# An antibody Fv against a Bacillales MpsC domain

The target is an MpsC domain-containing protein from Bacillales (Na+-translocating membrane potential-generating system), possibly just one domain of it: MEKSIQSELSSYIGRLFRDNFGKGPASVYVSIKADYVVIHLRDFLAPMERVLVSKHQNLMVEETRDLLMEELLPDIKATLRVRLDTEIDELYYDWSLSNRSGIILARINANELKEEDDYPEKDNVHEPFAE

The starting antibody Fv is: VH: QVQLVQSGAEVKKPGASVKVSCKASGYTFILLNFSWVRQAPGQGLEWMGVIIAGSNTEYAQKLQGRVTMTTDTSTSTAYMELRSLRSDDTAVYYCARYKVLGLDVWGQGTTVTVSS VL: DIQMTQSPSSLSASVGDRVTITCRASEDIMSFFSWYQQKPGKAPKLLIYAASILQTGVPSRFSGSGSGTDFTLTISSLQPEDFATYYCQQTYDLYTFGQGTKLEIK

Predicted starting complex, target first:
């Protein structure tokens, strides 16, 4: 059984967050368009963080998340590089705690991205931003 | 540079318990996740379990009910306790830093010998 | 549990040889897969993670390939220090090791 690259990256990111923040996001959507990979995370806050946000301590939560994220970025970048078979030129992340959402954005060298040829049409592809 | 230093060798009788410690040191460590792996004499590596974020554990099915993994974040130390020891629990016990993609830092190993 | 089957269980080779060791997972594990080297009396050492990414400090003669169920470790030109036992591991679910491949000098 084959799984899409978007599905693999979603699983990786979900487990990475669970393992490092104690709770994984409820959903991870991966979109690959042109020169960008967008990884959209929803509902990733741990119970303690939700309490802090409800008490208007967003900056504290963001600073903690940023510190841990900086430790994870090299692994994320290496994984994207190998799985997409391309260089990662830039990697960004940010949080919208009021929306319980976060984003990881990678700018890739689309010239070197290997296109999947039209195979027998049975590959899975994630739709970005499915609401 | 992360280093894992384990407690010393143990000799136990069948039915006893053993608790092995694994102290992490290093200035780049923010969050400690640990896996435990054992190796009986002349045998391969056997995964025992993992503790994530200090409290979330997953154990090998073979060891369910006999093993407990804990951490003490104030001392950056992981613990593995194996109860109701049997002679086939004789092994070298390793702790390793767990990451989703692999066990990248290993302790030196702790020999546990179970003999009557 | 996901079972990992290594082949061969042992292998004799000479310095300079190209060596290939394979590992098959009992189900699709994507790229949640790693290779380890272990020398007698020593802890294992991570060689390759995410199926194909070399760990820092690992010589470029080592390479890994595969995804899904079939994985390969290749040593392009065997060196004296490469005689060891090699283990594969899945990290997809419950983290099981293969049984090992002992690489001996011919």
């Amino acid at each position: 059984m084959e799984k899409s690259i978007q599905s693999e990256l979603s699983s990786y990111i979900g487990r990475l967050f669970r393992d490092n923040f104690g709770k994984g996001p409820a959903s991870v959507y991966v979109s690959i368009k042109a020169d960008y990979v967008v990884i959209h995370l929803r509902d990733f806050l741990a119970p303690m963080e939700r309490v802090l946000v409800s008490k208007h301590q967003n900056l504290m939560v963001e600073e903690t998340r940023d510190l841990l994220m900086e430790e994870l970025l090299p692994d994320i970048k290496a994984t994207l590089r190998v799985r997409l078979d391309t260089e990662i030129d830039e990697l960004y992340y940010d949080w919208s705690l009021s929306n319980r959402s976060g984003i990881i954005l990678a700018r890739i060298n689309a010239n070197e991205l290997k296109e999947e040829d039209d195979y027998p049409e049975k590959d899975n592809v994630h739709e970005p931003f499915a609401e | 540079q992360v280093q894992l230093v384990q407690s010393g060798a143990e000799v136990k009788k069948p039915g006893a318990s053993v608790k092995v410690s694994c102290k992490a040191s290093g200035y780049t460590f923010i969050l400690l996740n640990f896996s435990w792996v054992r190796q009986a004499p002349g045998q391969g590596l056997e995964w025992m379990g993992v503790i994530i974020a200090g409290s979330n554990t997953e154990y090998a099915q073979k060891l369910q009910g006999r093993v407990t993994m804990t951490t003490d974040t104030s001392t950056s130390t992981a613990y593995m306790e194996l109860r109701s020891l049997r002679s086939d629990d004789t092994a070298v016990y390793y702790c390793a830093r767990y990451k989703v993609l692999g066990l990248d830092v290993w302790g030196q190993g702790t020999t546990v010998t179970v003999s009557s | 549990d996901i079972q990992m089957t290594q082949s061969p269980s042992s292998l004799s080779a000479s310095v300079g040889d190209r060596v290939t060791i394979t590992c098959r997972a009992s189900e699709d594990i994507m790229s949640f897969f790693s290779w380890y080297q272990q020398k007698p009396g020593k802890a294992p050492k991570l060689l390759i993670y995410a199926a194909s990414i070399l760990q820092t400090g690992v010589p470029s003669r080592f390479s890994g390939s595969g995804s899904g169920t079939d994985f390969t470790l290749t040593i392009s030109s065997l060196q004296p220090e490469d005689f060891a036992t090699y283990y594969c591991q899945q990290t997809y679910d419950l983290y099981t090791f293969g049984q090992g491949t002992k690489l001996e000098i011919k």

The site is mostly helical. It includes target residues from S7 to N20 and from L67 to R83, with K3, S4 and G22 in adjoining loops. Numbering is sequential along each chain, and binder residues are marked VH or VL.

Nothing here is measured: the structures are computed, and each mutation's effect is inferred from how the modelled interface changes. Every variant is compared with the baseline, the best design up to that point.

## The VH loops and VL CDR1

What happens with VH A53→R and VL D28→G? Predicted binding is weaker. In the baseline, VH A53 in CDR2 grazes target D19, and VL D28 in CDR1 rests against target K3. Arginine needs much more room than alanine, while glycine removes a side chain. The variant has no reliable pose, so the cause remains open.

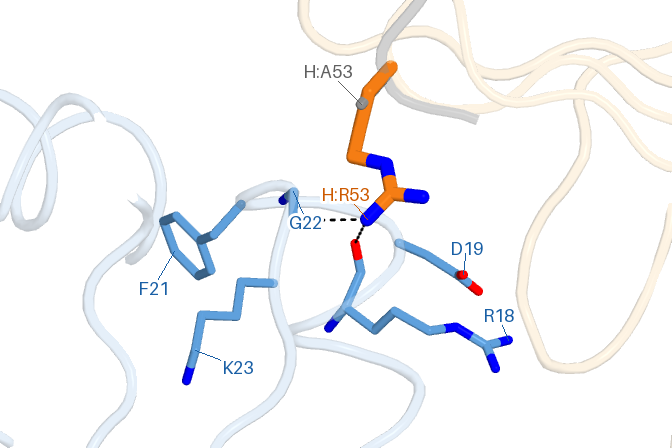
VH A53→R is shown near target R18, D19 and F21, with the old side chain gray, the new one orange and target residues blue. Each close-up shows one of several predicted models, with close polar atoms joined by dashes; a bond that most other predictions lack is treated as absent in the text.

How about VH L31→F with VL Y92→D? Predicted binding is about the same. VH L31 in CDR1 lies against target L68, whereas phenylalanine meets N20 and F21. In CDR3, VL Y92 makes a backbone hydrogen bond to target R15, but aspartate only brushes K3 and R15. Gains and losses may cancel. The baseline stays.

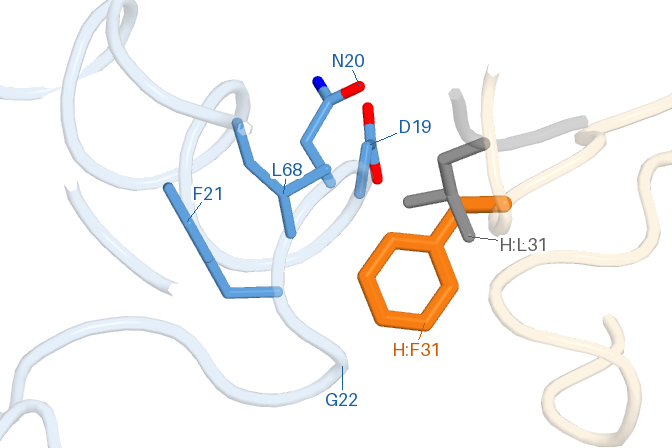
VH L31→F is drawn with target N20, F21 and L68.

Can lysine serve at two positions, VH V100→K and VL M30→K? This pair is expected to hurt. VH V100 in CDR3 sits against target R15, L16 and D19, and VL M30 against K3, E8 and S11. No dependable pose emerges. Although acidic partners are nearby, burying a charge where a nonpolar side chain fitted may cost too much.

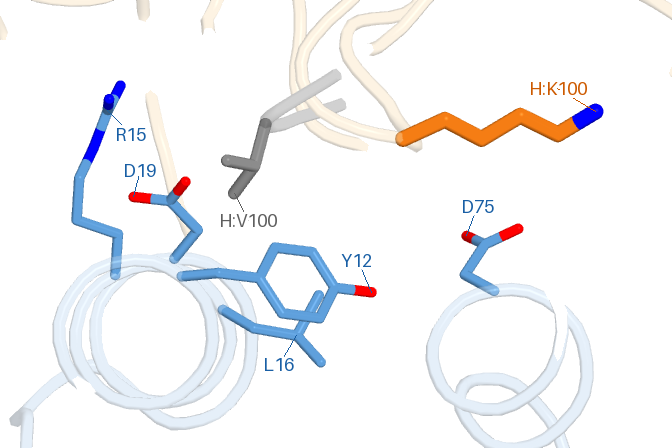
VH V100→K appears among target Y12, R15, L16 and D19, with the variant laid onto the baseline pose.

What do VL S31→R and VL F32→H do together? The variant is a far poorer predicted binder. VL S31 hydrogen-bonds to target E8 and R83, while VL F32 covers S11, Y12 and R15. Arginine could crowd the serine's niche and repel R83, and histidine offers a smaller, more polar ring. With no trustworthy pose, both explanations are conjecture.

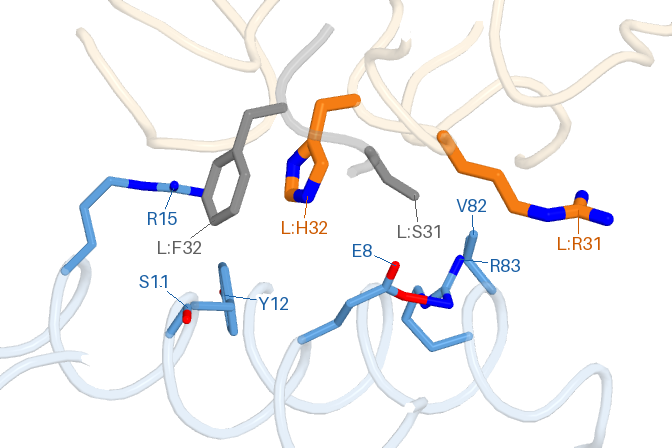
VL S31→R and F32→H are shown with target E8, Y12, R15 and R83.

## The CDR3 loops and the rim near target K3

What follows from VH L101→Y and VL Y95→M? Predicted binding is stronger, and this becomes the baseline. Like leucine, VH Y101 leans on target Y12, but it also hydrogen-bonds to E8. Tyrosine plausibly suits a spot that combines an aromatic neighbor with a carboxylate. The gain comes even though VL M95 gives up the old hydrogen bond to target R15 and VH K99 loses its salt bridge to D75.

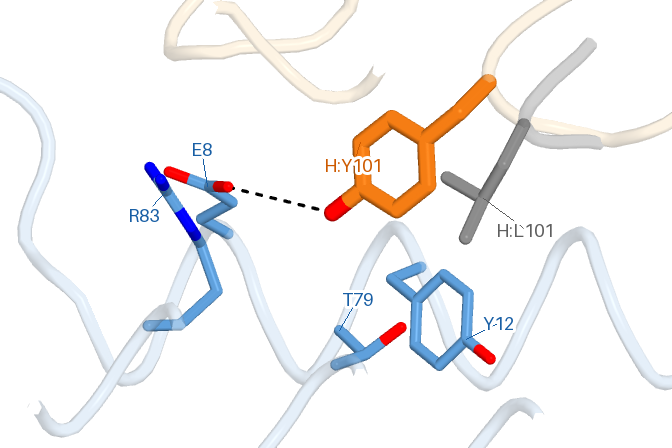
VH L101→Y is drawn beside target E8, Y12, T79 and R83.

Where do VH N56→I and VL D28→W take us? To a poorer predicted binder. VH I56 in CDR2 presses on target G22, which asparagine only skimmed. VL W28 keeps contact with target K3 but lacks the backbone hydrogen bond now seen with aspartate. The VH K99 salt bridge returns, yet VH Y101 loses its bond to target E8 and VL F32 leaves Y12. Those more distant losses may outweigh the new contacts.

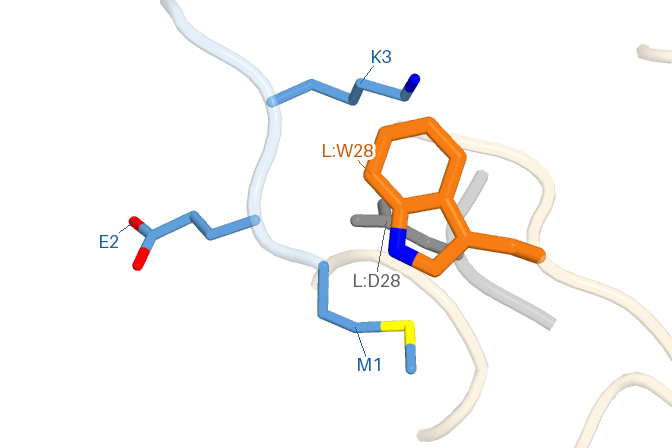
VL D28→W is shown next to target M1, E2 and K3.

And if we introduce glutamates, VL M30→E and VL F32→E? Predicted binding is much weaker. In this baseline VL M30 touches target K3 and E8, and VL F32 touches E8, S11 and Y12. The variant cannot be placed with confidence, but replacing nonpolar surface with negative charge beside E8 is a likely problem.

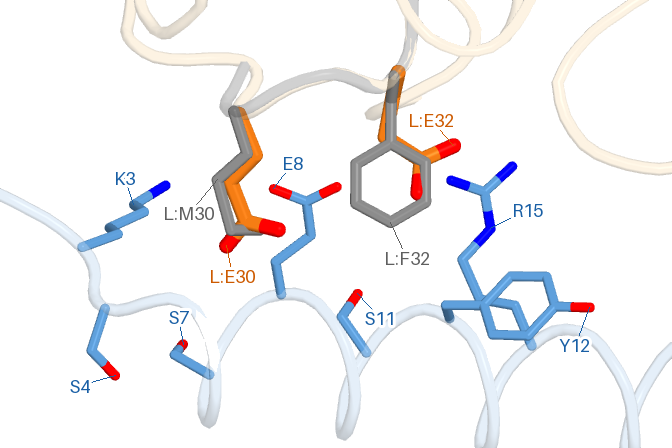
VL M30→E and F32→E appear near target K3, E8, S11 and Y12, with the variant laid onto the baseline pose.

How does VH V100→E fare alongside VL D28→S? The pair is expected to hurt badly, and again there is no reliable pose. VH V100 now nestles among target Y12, R15 and L16, while VL D28 meets K3. Variants with either charge at VH 100 have lost ground, which suggests a nonpolar preference, though each carries a second mutation.

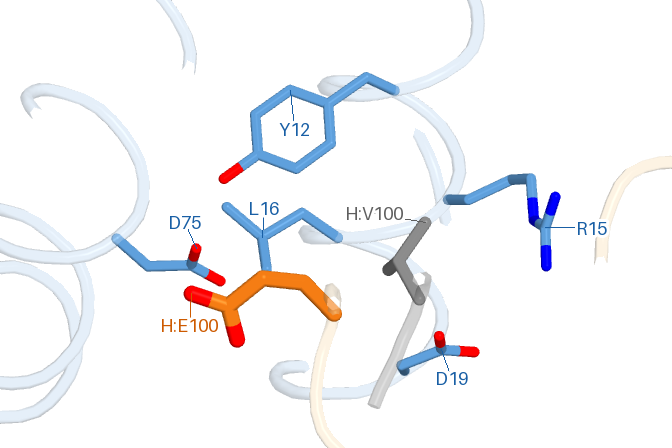
VH V100→E is shown among target Y12, R15 and L16, with the variant laid onto the baseline pose.

## Along the target's helices

What comes of VH I52→L with VL M30→F? This is a better predicted binder, and both mutations carry forward. VH L52 keeps isoleucine's contact with target D19. VL F30 retains K3 and E8 and reaches S7, perhaps because a flat ring covers this surface well. Elsewhere, VH I30 gains contact with target L67, and the backbones of VH I30 and L31 hydrogen-bond to E71, while VL A50 loses a backbone bond to R83. Neither mutation can take sole credit.

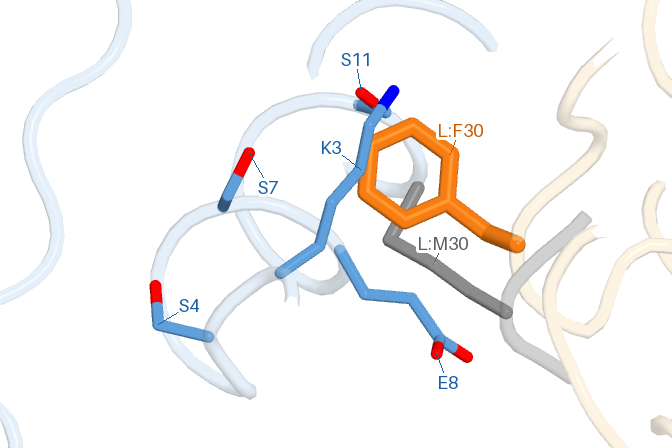
VL M30→F is drawn with target K3, S7 and E8.

What is the effect of VH I30→N and VH Y101→I? Predicted binding falls sharply. VH I30 lies on target L67 and L68, a greasy patch that polar asparagine would probably suit poorly. Isoleucine at VH 101 has neither the ring that meets target Y12 nor the hydroxyl to bond with E8. The new pose is too uncertain to confirm either idea.

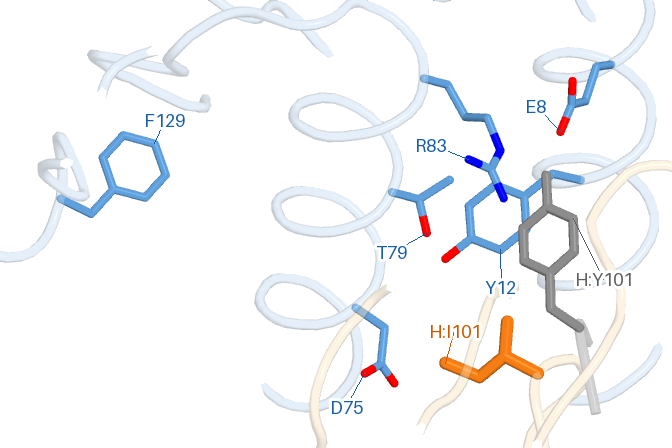
VH Y101→I is shown near target E8, Y12, T79 and R83.

Suppose we make VL F30→H and VL S31→A? The result is a poorer predicted binder. Histidine just grazes target K3, where phenylalanine spanned K3, S7 and E8. Alanine has no hydroxyl for the serine's hydrogen bonds to target E8 and R83, and VH Y101 also lets go of E8. The contacts around that glutamate seem to depend on one another.

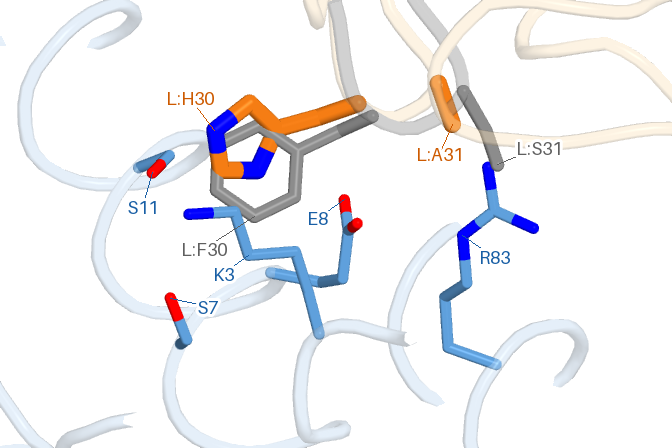
VL F30→H and S31→A appear with target K3, S7, E8 and R83.

What about VL Y49→Q with VL Y92→H? Predicted binding weakens. Neither residue at framework position VL 49 holds a steady target contact, and VL H92 preserves the backbone hydrogen bond to target R15. VL S31 does lose its bond to E8, but the contacts at the mutated positions do not explain the result.

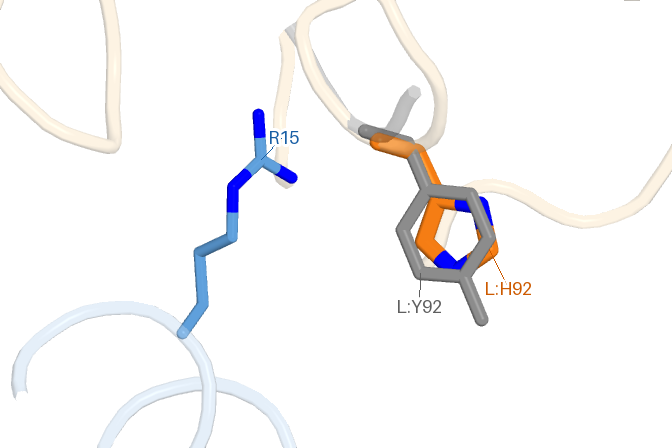
VL Y92→H is drawn beside target R15.

How do VH L31→Y and VH Y101→P compare with the baseline? Together they are expected to hurt a great deal. VH L31 now fits among target N20, L68, E71 and L72, whereas tyrosine keeps only L68. VH P101 makes no lasting contact, abandoning target E8 and Y12, and proline may also constrain CDR3. The pose shifts: VH N33, N56 and V100 find contacts around target D19 and G22, but VH F29 leaves E71, and VH I30 leaves L67 and L68.

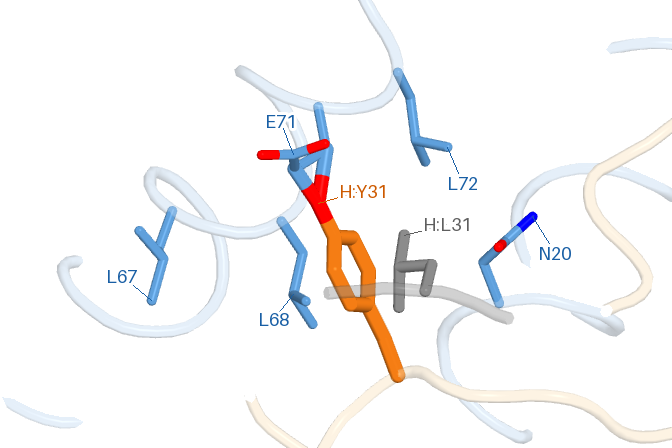
VH L31→Y is shown with target N20, L68, E71 and L72.

## The VL framework and neighboring loops

What do two tryptophans do, VL D28→W and VL Y49→W? They are expected to help, and this variant becomes the baseline. VL W28 stays against target K3, giving up aspartate's salt bridge. The larger ring of VL W49 reaches target V82, a nonpolar partner that tyrosine did not steadily touch. VH Y101 adds contact with target T79 and VL F32 with E8, although VL S31 loses its E8 bond. Since VL D28→W also appeared in a weaker variant, its value may depend on its partner mutation.

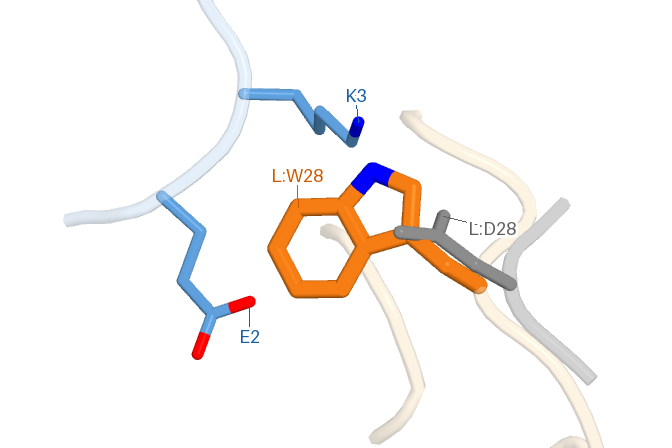
VL D28→W is drawn next to target E2 and K3.

And two isoleucines, VH L31→I and VH N56→I? Predicted binding is weaker. VH I31 keeps target N20 and L68 but loses L72 and E71, including the backbone hydrogen bond. Branching closer to the backbone may fit less well here. VH I56 again settles against target G22. Both variants containing it have fallen behind, so it may share the blame.

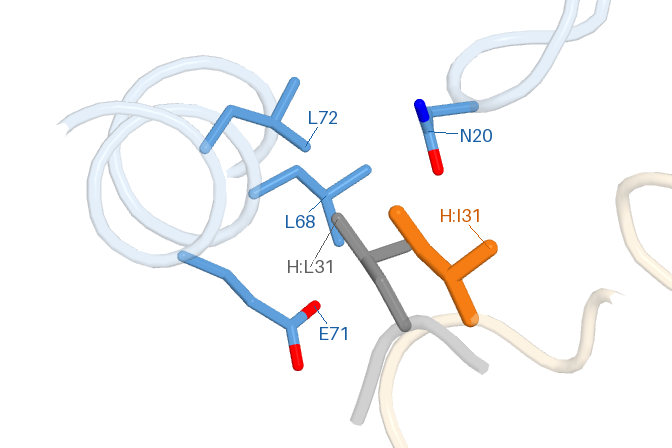
VH L31→I appears among target N20, L68, E71 and L72.

What does VH Y101→L with VL L94→G bring? A poorer predicted binder. VH L101 still touches target Y12 but loses T79 and the hydrogen bond to E8. VL F32 also leaves E8, and new contacts from VL F30, F32 and W49 to target S11, R15 and A78, respectively, do not compensate. VL 94 has no steady target contact either way, so losing tyrosine is the likelier cause, though glycine could loosen its loop.

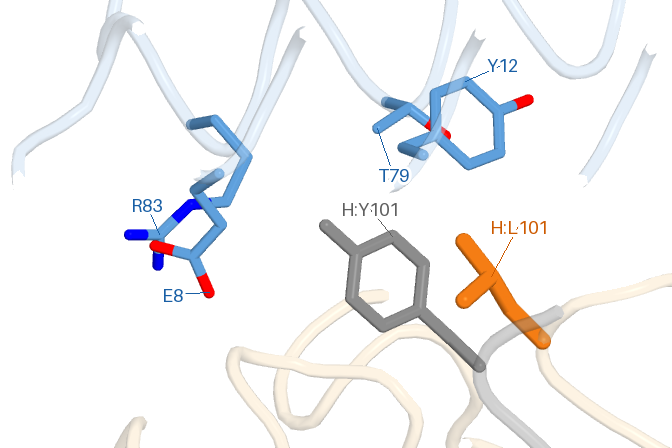
VH Y101→L is shown with target E8, Y12, T79 and R83.

## The whole interface

The best design overall carries VH I52→L and L101→Y, with VL D28→W, M30→F, Y49→W and Y95→M. It is a far better predicted binder than the start, and its interface is modelled with confidence.

Its sequences are: VH: QVQLVQSGAEVKKPGASVKVSCKASGYTFILLNFSWVRQAPGQGLEWMGVILAGSNTEYAQKLQGRVTMTTDTSTSTAYMELRSLRSDDTAVYYCARYKVYGLDVWGQGTTVTVSS VL: DIQMTQSPSSLSASVGDRVTITCRASEWIFSFFSWYQQKPGKAPKLLIWAASILQTGVPSRFSGSGSGTDFTLTISSLQPEDFATYYCQQTYDLMTFGQGTKLEIK

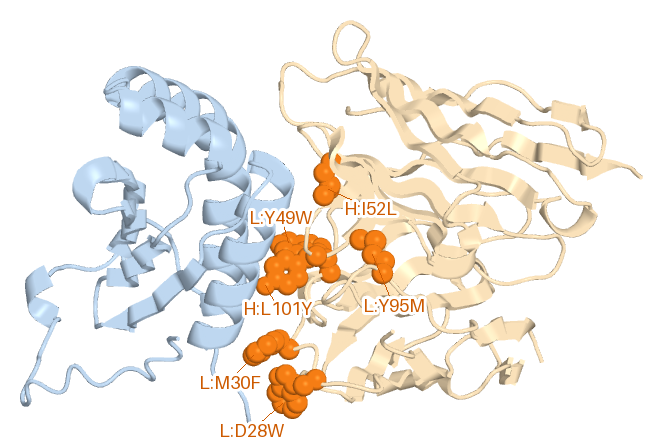
The whole final complex shows the target in pale blue, the binder in pale orange and side chains that differ from the start as orange spheres.

What does this target want? At the center, the predictions favor a small nonpolar residue at VH 100 against target Y12, R15 and L16, and tyrosine at VH 101 to cover Y12 and T79 while bonding to E8. Polar contacts surround them: VH Y98 with target R15 and D19, VH N33 with N20, VH K99 with D75, VL S31 with R83, and the backbones of VL T91 and Y92 with R15.

On one flank, they favor nonpolar VH I30 and L31 on the target's L67, L68 and L72 patch, with backbone bonds to E71. On the other, they favor aromatic rings: VL F30 and F32 along target S7 to Y12, and VL W49 at V82. The case for VL W28 is less clear.

The predictions argue against charges at VH 100 or VL 30 and 32, histidine in place of those VL phenylalanines, and replacing VH Y101 or VL S31. Because every mutation comes paired with another, these single-position preferences remain inferences.